# Shaping a nanobody against a DUF1344 protein

The surface this nanobody covers is mostly β-strand, mixing charged and polar side chains with a few aromatic and aliphatic ones. It belongs to a DUF1344 domain-containing protein from Phyllobacteriaceae. All structures and binding outcomes here are computed, not measured.

Target sequence: MRKYIAATAIVLALASVNGAFAKDLKATVKKVDALTSSVTLDSGQTVKLPAGVKAASLKAGDKVLVTYSTDAAGKTTVQSIKPSK

Starting nanobody: QVQLVESGGGLVQPGGSLRLSCAASGSSFRISNRGWYRQAPGKQRELVAHITYDGDTKYADSVKGRFTISRDNAKNTVYLQMNSLKPEDTAVYYCNEERFPPSRSSGGGLNVIPSWGQGTQVTVSS

A model of the two together, with the target as the first chain:
Amino acid sequence: MRKYIAATAIVLALASVNGAFAKDLKATVKKVDALTSSVTLDSGQTVKLPAGVKAASLKAGDKVLVTYSTDAAGKTTVQSIKPSK
Amino acid sequence: QVQLVESGGGLVQPGGSLRLSCAASGSSFRISNRGWYRQAPGKQRELVAHITYDGDTKYADSVKGRFTISRDNAKNTVYLQMNSLKPEDTAVYYCNEERFPPSRSSGGGLNVIPSWGQGTQVTVSS
Repeated sequence: MRKYIAATAIVLALASVNGAFAKDLKATVKKVDALTSSVTLDSGQTVKLPAGVKAASLKAGDKVLVTYSTDAAGKTTVQSIKPSK
Repeated sequence: QVQLVESGGGLVQPGGSLRLSCAASGSSFRISNRGWYRQAPGKQRELVAHITYDGDTKYADSVKGRFTISRDNAKNTVYLQMNSLKPEDTAVYYCNEERFPPSRSSGGGLNVIPSWGQGTQVTVSS
């Protein structure tokens, strides 16, 4: 029952803006560049490592989960890169 | 050039079910993520469900337990099974494909190229 109250009154602060949950991409590391703090994925993408991710923690062949989001303007932000199984 | 065509929308009573389909023609990327978005009148388009190329799924809280996204890669088709529909689910539903081509930029961002279908109307009303 309380869906209306939770959705509208309290989350007036923005409950309805959009359901912006982060999306995932599984990839394999192709190479790591510690000088630029970047990683090249098997897709050919080169992505700068987000804060808190150290280049030394990754190596070619590693499987990673890249978490990203896209805002209403279409801009994509990488939020994390983590080891994946 | 990929083309996305949605189908399966319509008018349904509260509590009912619909299954949306989104066929992609001309798809050439092995690695693509697919999703369903919806837009109600006067509201921003919102991500409803997301599926990775290898089948992992995520959902908006408002649809968890009621909607299921799935994909058939042999048919280049993604589905949205919508159960226990509510009037609040009324919207135009859009499927999307996100491709991740090789980066030409040294700017360090993930290159995501979206493609969108034309939308299919879902109306939940008695």

Numbering runs sequentially along each chain, not by an antibody scheme. Mutations are always in the binder, and each variant is built on, and compared with, the best design so far.

## 1. What do Glu98 to Pro and Leu110 to Tyr do?

In CDR3, Glu98 forms a salt bridge with target Lys23 and a hydrogen bond with Tyr68. Leu110 rests against target Leu25, Gln45, Tyr68, Thr76 and Val78.

Result: A large loss is predicted, with no reliable binding pose. Proline cannot replace Glu98's polar bonds, and tyrosine may crowd its site.

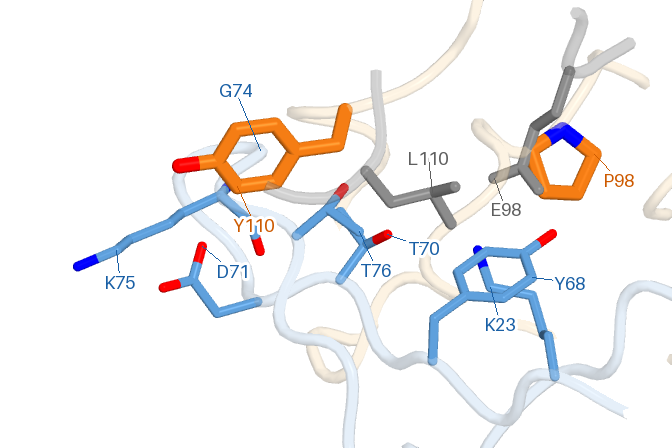
Glu98 to Pro and Leu110 to Tyr, overlaid on the earlier pose near target Lys23 and Tyr68, with old side chains gray, new ones orange and target residues blue. Each close-up shows one of several predicted models, with close polar atoms joined by dashes; the discussion ignores those that don't recur across predictions.

## 2. How do Phe100 to Ile, Ser103 to Val and Leu110 to Arg fare?

Phe100, like Leu110, touches target Leu25 and Tyr68. Ser103 lies against target Gln45 and bonds backbone to backbone with Gly44.

Result: Predicted affinity is much lower, and the pose is uncertain. Altering both hydrophobic residues together may undermine their shared patch.

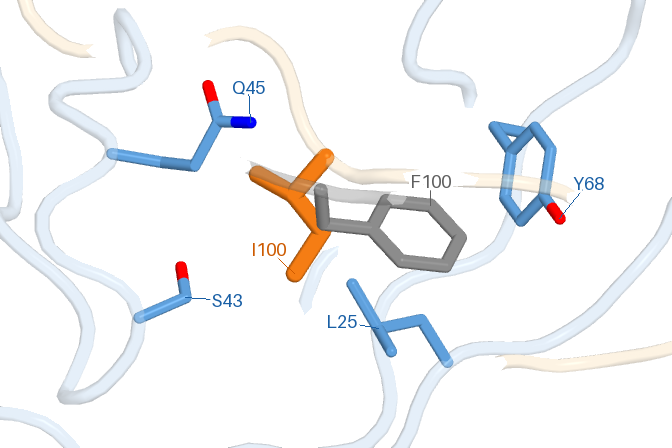
Phe100 to Ile, overlaid on the earlier pose near target Leu25 and Tyr68.

## 3. What about Asn33 to Ile and Ser103 to Gly?

Asn33, in CDR1, hydrogen-bonds to target Tyr68 and the Asp24 backbone. Ser103 meets target Gly44 and Gln45.

Result: The pair is predicted to be deleterious, leaving no dependable pose. Isoleucine's side chain cannot form Asn33's hydrogen bonds, which may contribute.

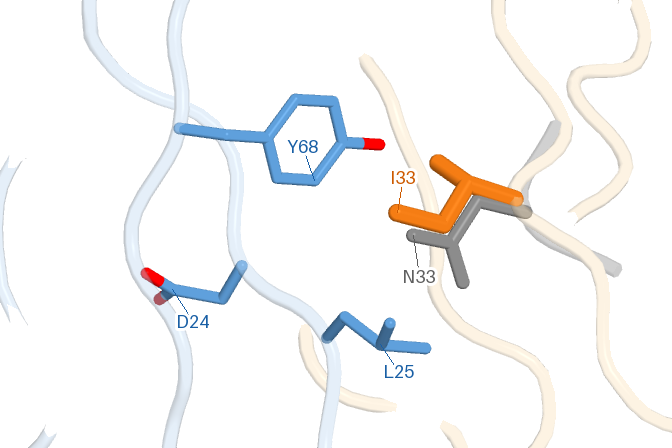
Asn33 to Ile, overlaid on the earlier pose near target Asp24 and Tyr68.

## 4. What follows from Thr52 to Arg and Leu110 to Asn?

Thr52, in CDR2, touches target Asp24, while Leu110 covers the patch around Tyr68.

Result: These mutations are expected to reduce affinity sharply, and the model finds no convincing placement. Arginine may be repelled by target Lys26, and asparagine offers little hydrophobic surface.

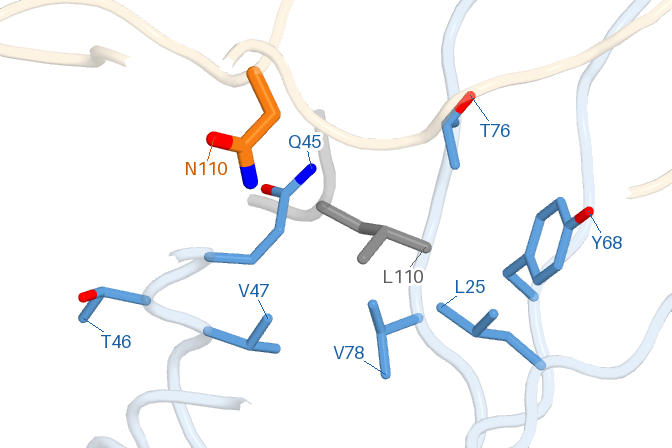
Leu110 to Asn, overlaid on the earlier pose near target Leu25, Tyr68 and Val78.

## 5. What do Ser103 to Gly, Ser105 to Ala and Gly107 to Val do?

Of these CDR3 residues, only Ser103 holds steady contacts, with target Gly44 and Gln45.

Result: A large gain is predicted, making this the best design so far. Gly103 bonds to the backbones of target Gly44 and Thr46, and Ala105 to that of Thr46. Val107 only grazes target Lys48. Gly108 switches its backbone bond from target Lys48 to Val78, and Leu110 adds one to Thr76. The loop probably fits the strand edges better. Since Gly103 also appears in variant 3, it does not guarantee a predicted gain.

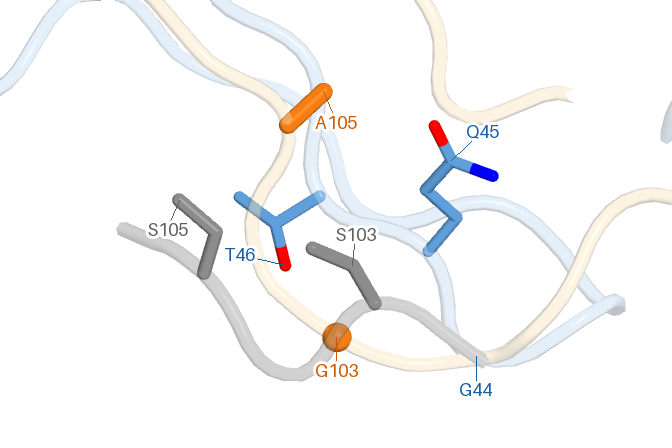
Ser103 to Gly and Ser105 to Ala beside target Gly44, Gln45 and Thr46.

## 6. How do His50 to Val, Pro101 to Trp and Pro102 to Gly fare?

His50, in CDR2, touches target Phe21 and Lys23 and bonds to the Asp24 backbone. Pro101's backbone bonds to target Gln45, and Pro102 sits against Gly44.

Result: Predicted affinity falls steeply, with no trustworthy pose. Valine cannot make histidine's side-chain bond, and removing both prolines may loosen CDR3.

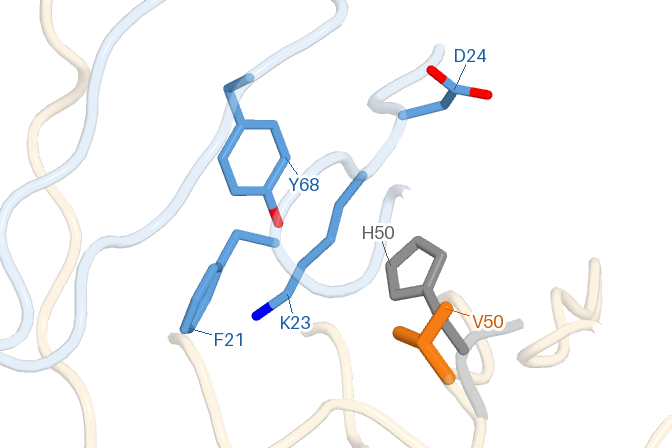
His50 to Val beside target Phe21, Lys23 and Asp24.

## 7. What about Asn33 to Phe and Leu110 to Arg?

Asn33 bonds to target Asp24 and Tyr68. Leu110 now touches target Tyr68 and Thr76.

Result: The pair is predicted to be neutral and is not kept. The pose shifts, with Phe33 against target Lys23 and Tyr68 and Arg110 just brushing Thr76. New packing may offset the lost bonds, so neither original residue seems indispensable.

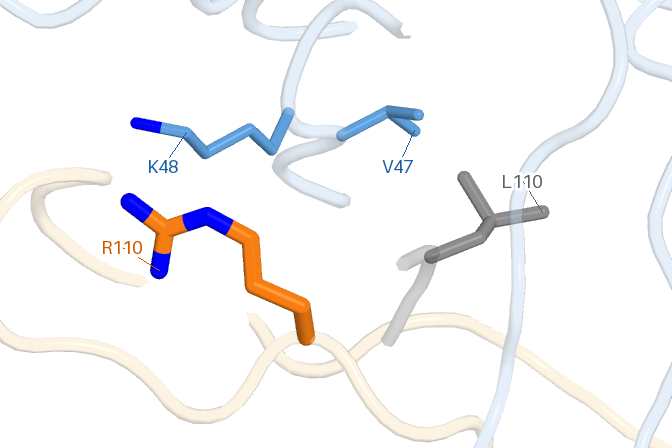
Leu110 to Arg near target Val47 and Lys48, with the old binder overlaid on the new pose.

## 8. What follows from Phe29 to Ser and Thr52 to Asn?

Phe29, in CDR1, has no steady target contact. Thr52 leans on target Asp24.

Result: The pair is predicted to be beneficial and is carried forward. Ser29 makes no steady contact either, and Asn52 only skims target Asp24, Lys26 and Leu65. Binder Arg104 gains packing against target Thr46, but the contacts offer no clear explanation.

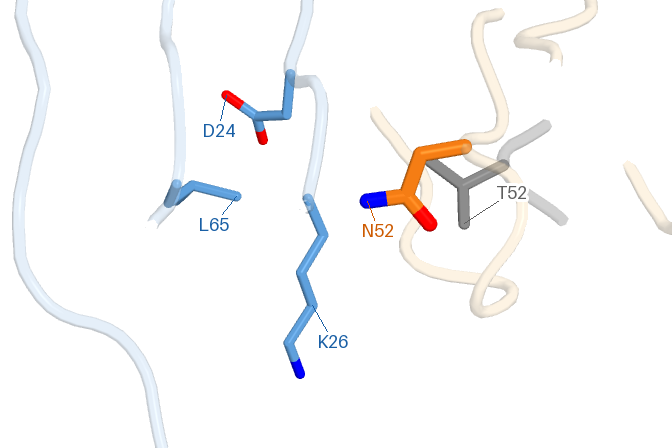
Thr52 to Asn near target Asp24, Lys26 and Leu65.

## 9. What do Val107 to Thr and Gly109 to Leu do?

Val107 grazes target Lys48, and Gly109 lightly touches Val47 and the Thr76 to Val78 stretch.

Result: These mutations are expected to enhance affinity, and both are kept. Thr107 remains marginal, while Leu109 lies against target Lys75. Covering lysine's hydrocarbon stem may help, although neither mutation is tested alone.

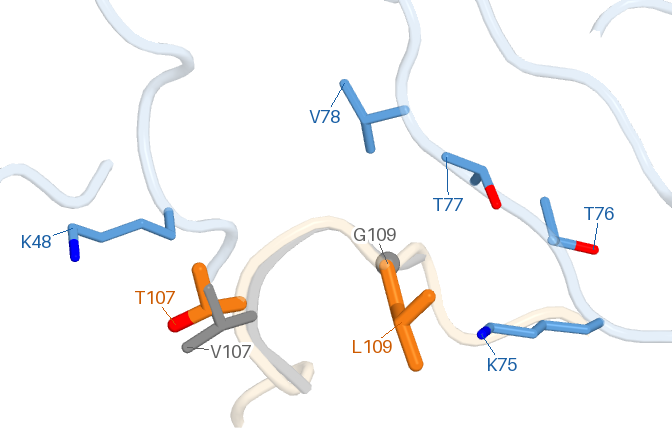
Val107 to Thr and Gly109 to Leu near target Lys48 and Lys75.

## 10. How do Asn52 to Asp and Pro101 to Ile fare?

Asn52 skims target Asp24 and Lys26. Pro101's backbone bonds to target Gln45.

Result: Predicted affinity is far lower, although Asp52 forms a salt bridge with target Lys26 and Ile101 keeps the backbone bond. Repulsion from target Asp24 or the loss of proline's rigidity could outweigh the new bridge.

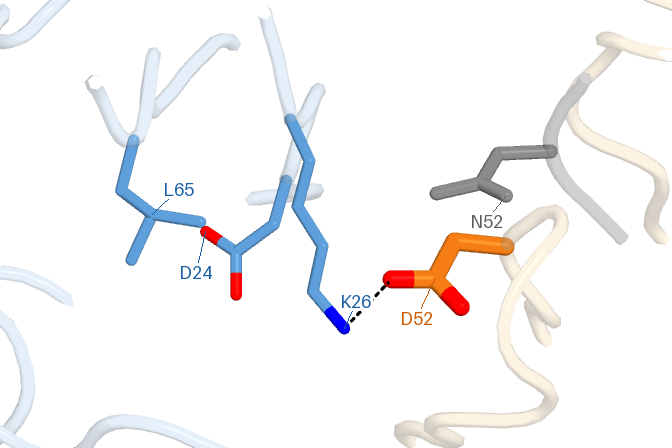
Asn52 to Asp near target Asp24 and Lys26.

## 11. What about Ile31 to His, Arg104 to Ser and Val112 to Gln?

Ile31, in CDR1, brushes target Leu25 and Asp42. Arg104 rests on target Thr46, and Val112 on Thr76.

Result: A loss is predicted. Gln112 adds a hydrogen bond to target Thr76, but His31 has no steady contact and Ser104 hardly reaches Thr46. The reduced packing may cost more than the bond returns.

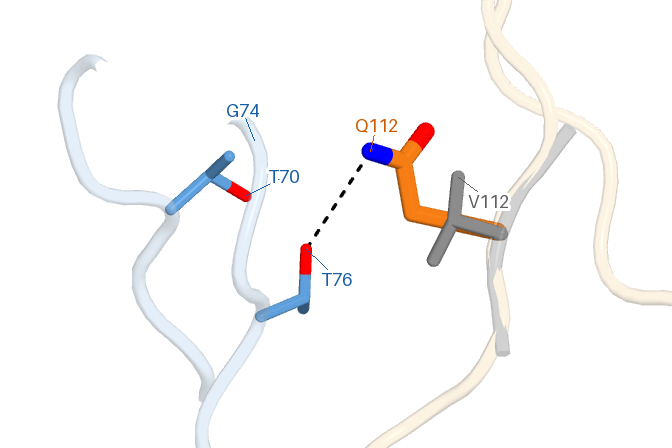
Val112 to Gln beside target Thr76.

## 12. What follows from Phe100 to Ile and Gly103 to Leu?

Phe100 spans target Leu25 and Tyr68. Gly103 pairs with the backbones of target Gly44 and Thr46.

Result: The combination is predicted to be strongly deleterious. Ile100 reaches only Leu25, and Leu103 pairs with target Ser43 and Gln45 instead. Lost aromatic contact and shifted strand pairing are both plausible causes.

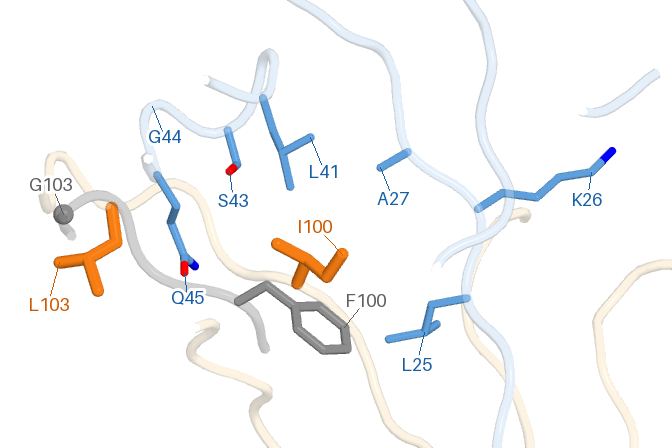
Phe100 to Ile and Gly103 to Leu near target Leu25, Ser43 and Gln45.

## 13. What do Asn33 to Arg, Lys58 to Arg and Gly103 to Thr do?

Asn33 bonds to target Asp24 and Tyr68, and Gly103 to Gly44 and Thr46. Lys58, in CDR2, touches target Phe21, bonds to the Ala22 backbone and forms a salt bridge with Asp24.

Result: A large predicted loss follows. Arg33 retains both bonds, but Arg58 keeps only the salt bridge and Thr103 bonds only to Thr46. The pose shifts, and framework Tyr37 and Leu47 lose their contacts at target Phe21 and Lys23. The bulkier side chains may displace the binder.

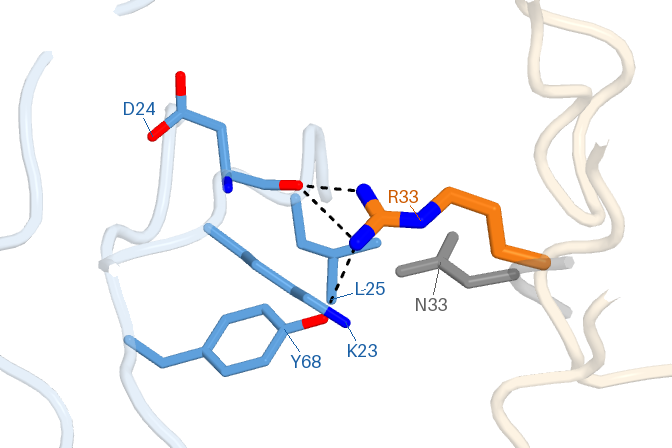
Asn33 to Arg beside target Asp24 and Tyr68.

## 14. How do Asp54 to Gly, Leu109 to Arg and Leu110 to Ala fare?

Asp54, in CDR2, forms a salt bridge with target Lys26. Leu109 covers target Lys75, and Leu110 touches Tyr68 and Thr76.

Result: Predicted affinity is lower. Gly54 loses the bridge, Arg109 brings positive charge close to Lys75, and Ala110 keeps only its backbone bond to Thr76. Any of these could contribute.

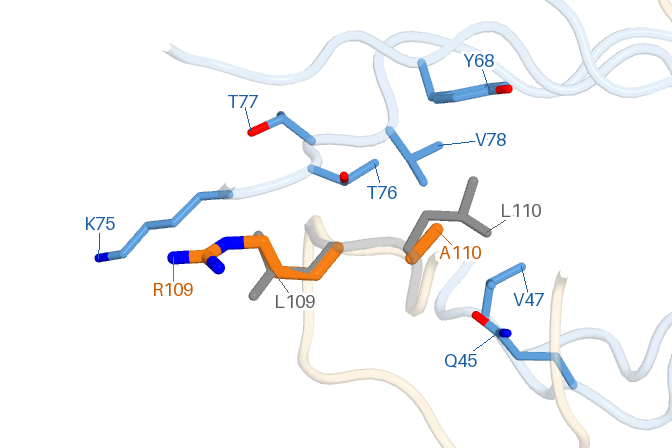
Leu109 to Arg and Leu110 to Ala near target Tyr68, Lys75 and Thr76.

## 15. What about Phe100 to Trp and Leu109 to Ile?

Phe100 contacts target Leu25 and Tyr68, and Leu109 contacts Lys75.

Result: These conservative mutations are expected to reduce affinity greatly. Both residues keep their partners, so the contacts do not explain the outcome. Exact shape may matter.

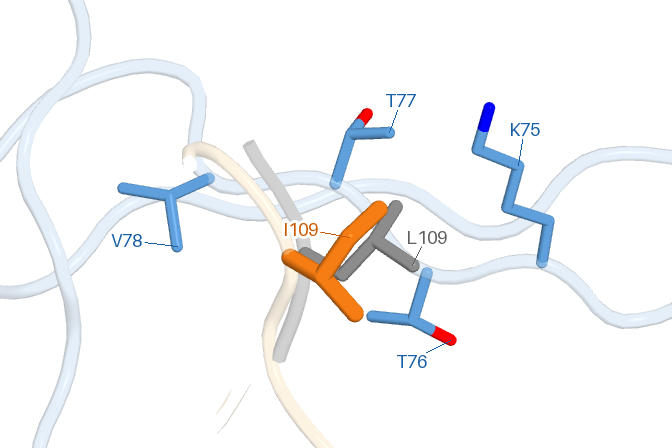
Leu109 to Ile beside target Lys75.

## 16. What follows from Phe100 to Leu, Pro102 to Val and Leu109 to Phe?

Phe100 sits against target Leu25 and Tyr68, Pro102 against Gly44, and Leu109 against Lys75.

Result: The predicted loss is large, and no pose is well supported. All three remain hydrophobic, suggesting that hydrophobicity cannot substitute for fit or loop rigidity.

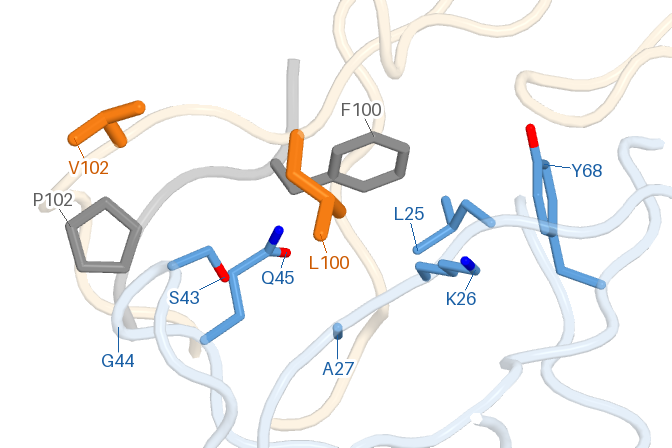
Phe100 to Leu and Pro102 to Val near target Leu25, Gly44 and Tyr68.

## 17. What do Asn33 to Val and Gly108 to Val do?

Asn33 bonds to target Asp24 and Tyr68. Gly108 pairs with the backbone of target Val78.

Result: Predicted affinity drops sharply. Val108 keeps its bond and touches target Thr77, while Val33 trades hydrogen bonds for packing on Leu25 and Tyr68. Binder His50 also loses its bond to Asp24. A disrupted polar network or strain from replacing glycine may be responsible.

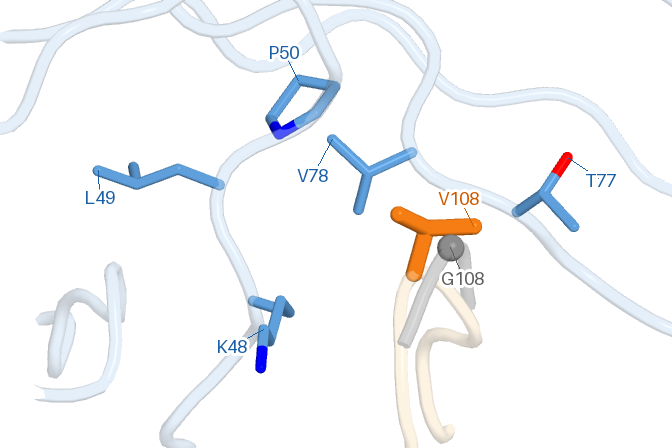
Gly108 to Val beside target Thr77 and Val78.

## What does this target want from a binder?

The best design overall is variant 9, with a confidently modelled interface and much higher predicted affinity than the start. It carries Ser29, Asn52, Gly103, Ala105, Thr107 and Leu109.

Final nanobody: QVQLVESGGGLVQPGGSLRLSCAASGSSSRISNRGWYRQAPGKQRELVAHINYDGDTKYADSVKGRFTISRDNAKNTVYLQMNSLKPEDTAVYYCNEERFPPGRASTGLLNVIPSWGQGTQVTVSS

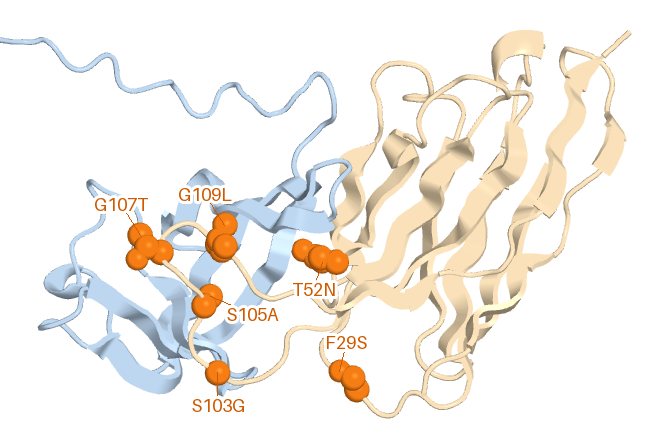
The final complex, with the target pale blue, the binder pale orange and side chains that differ from the start as orange spheres.

The predictions favor a CDR3 that pairs its backbone with target Gly44, Thr46, Thr76 and Val78, using small residues at binder positions 103, 105 and 108 and keeping Pro101 and Pro102. They favor Phe100 against target Leu25 and Tyr68, as every variant replacing it shows a large predicted loss. Arg104 on target Thr46, Leu109 on Lys75 and Leu110 on Tyr68 and Thr76 add packing, though position 110 tolerates arginine in one shifted pose.

Along target Phe21 to Lys26, the favored design matches charges: Glu98 to target Lys23, Lys58 to Asp24 and Asp54 to Lys26. Asn33, Tyr37 and His50 supply hydrogen bonds, while Leu47 and Ala60 cover target Phe21.

The predictions disfavor bulk at binder position 103, β-branched residues at 33, charge at 52 and positive charge facing target Lys75. Because mutations always come in groups, these are inferences about combinations more than rules for single residues.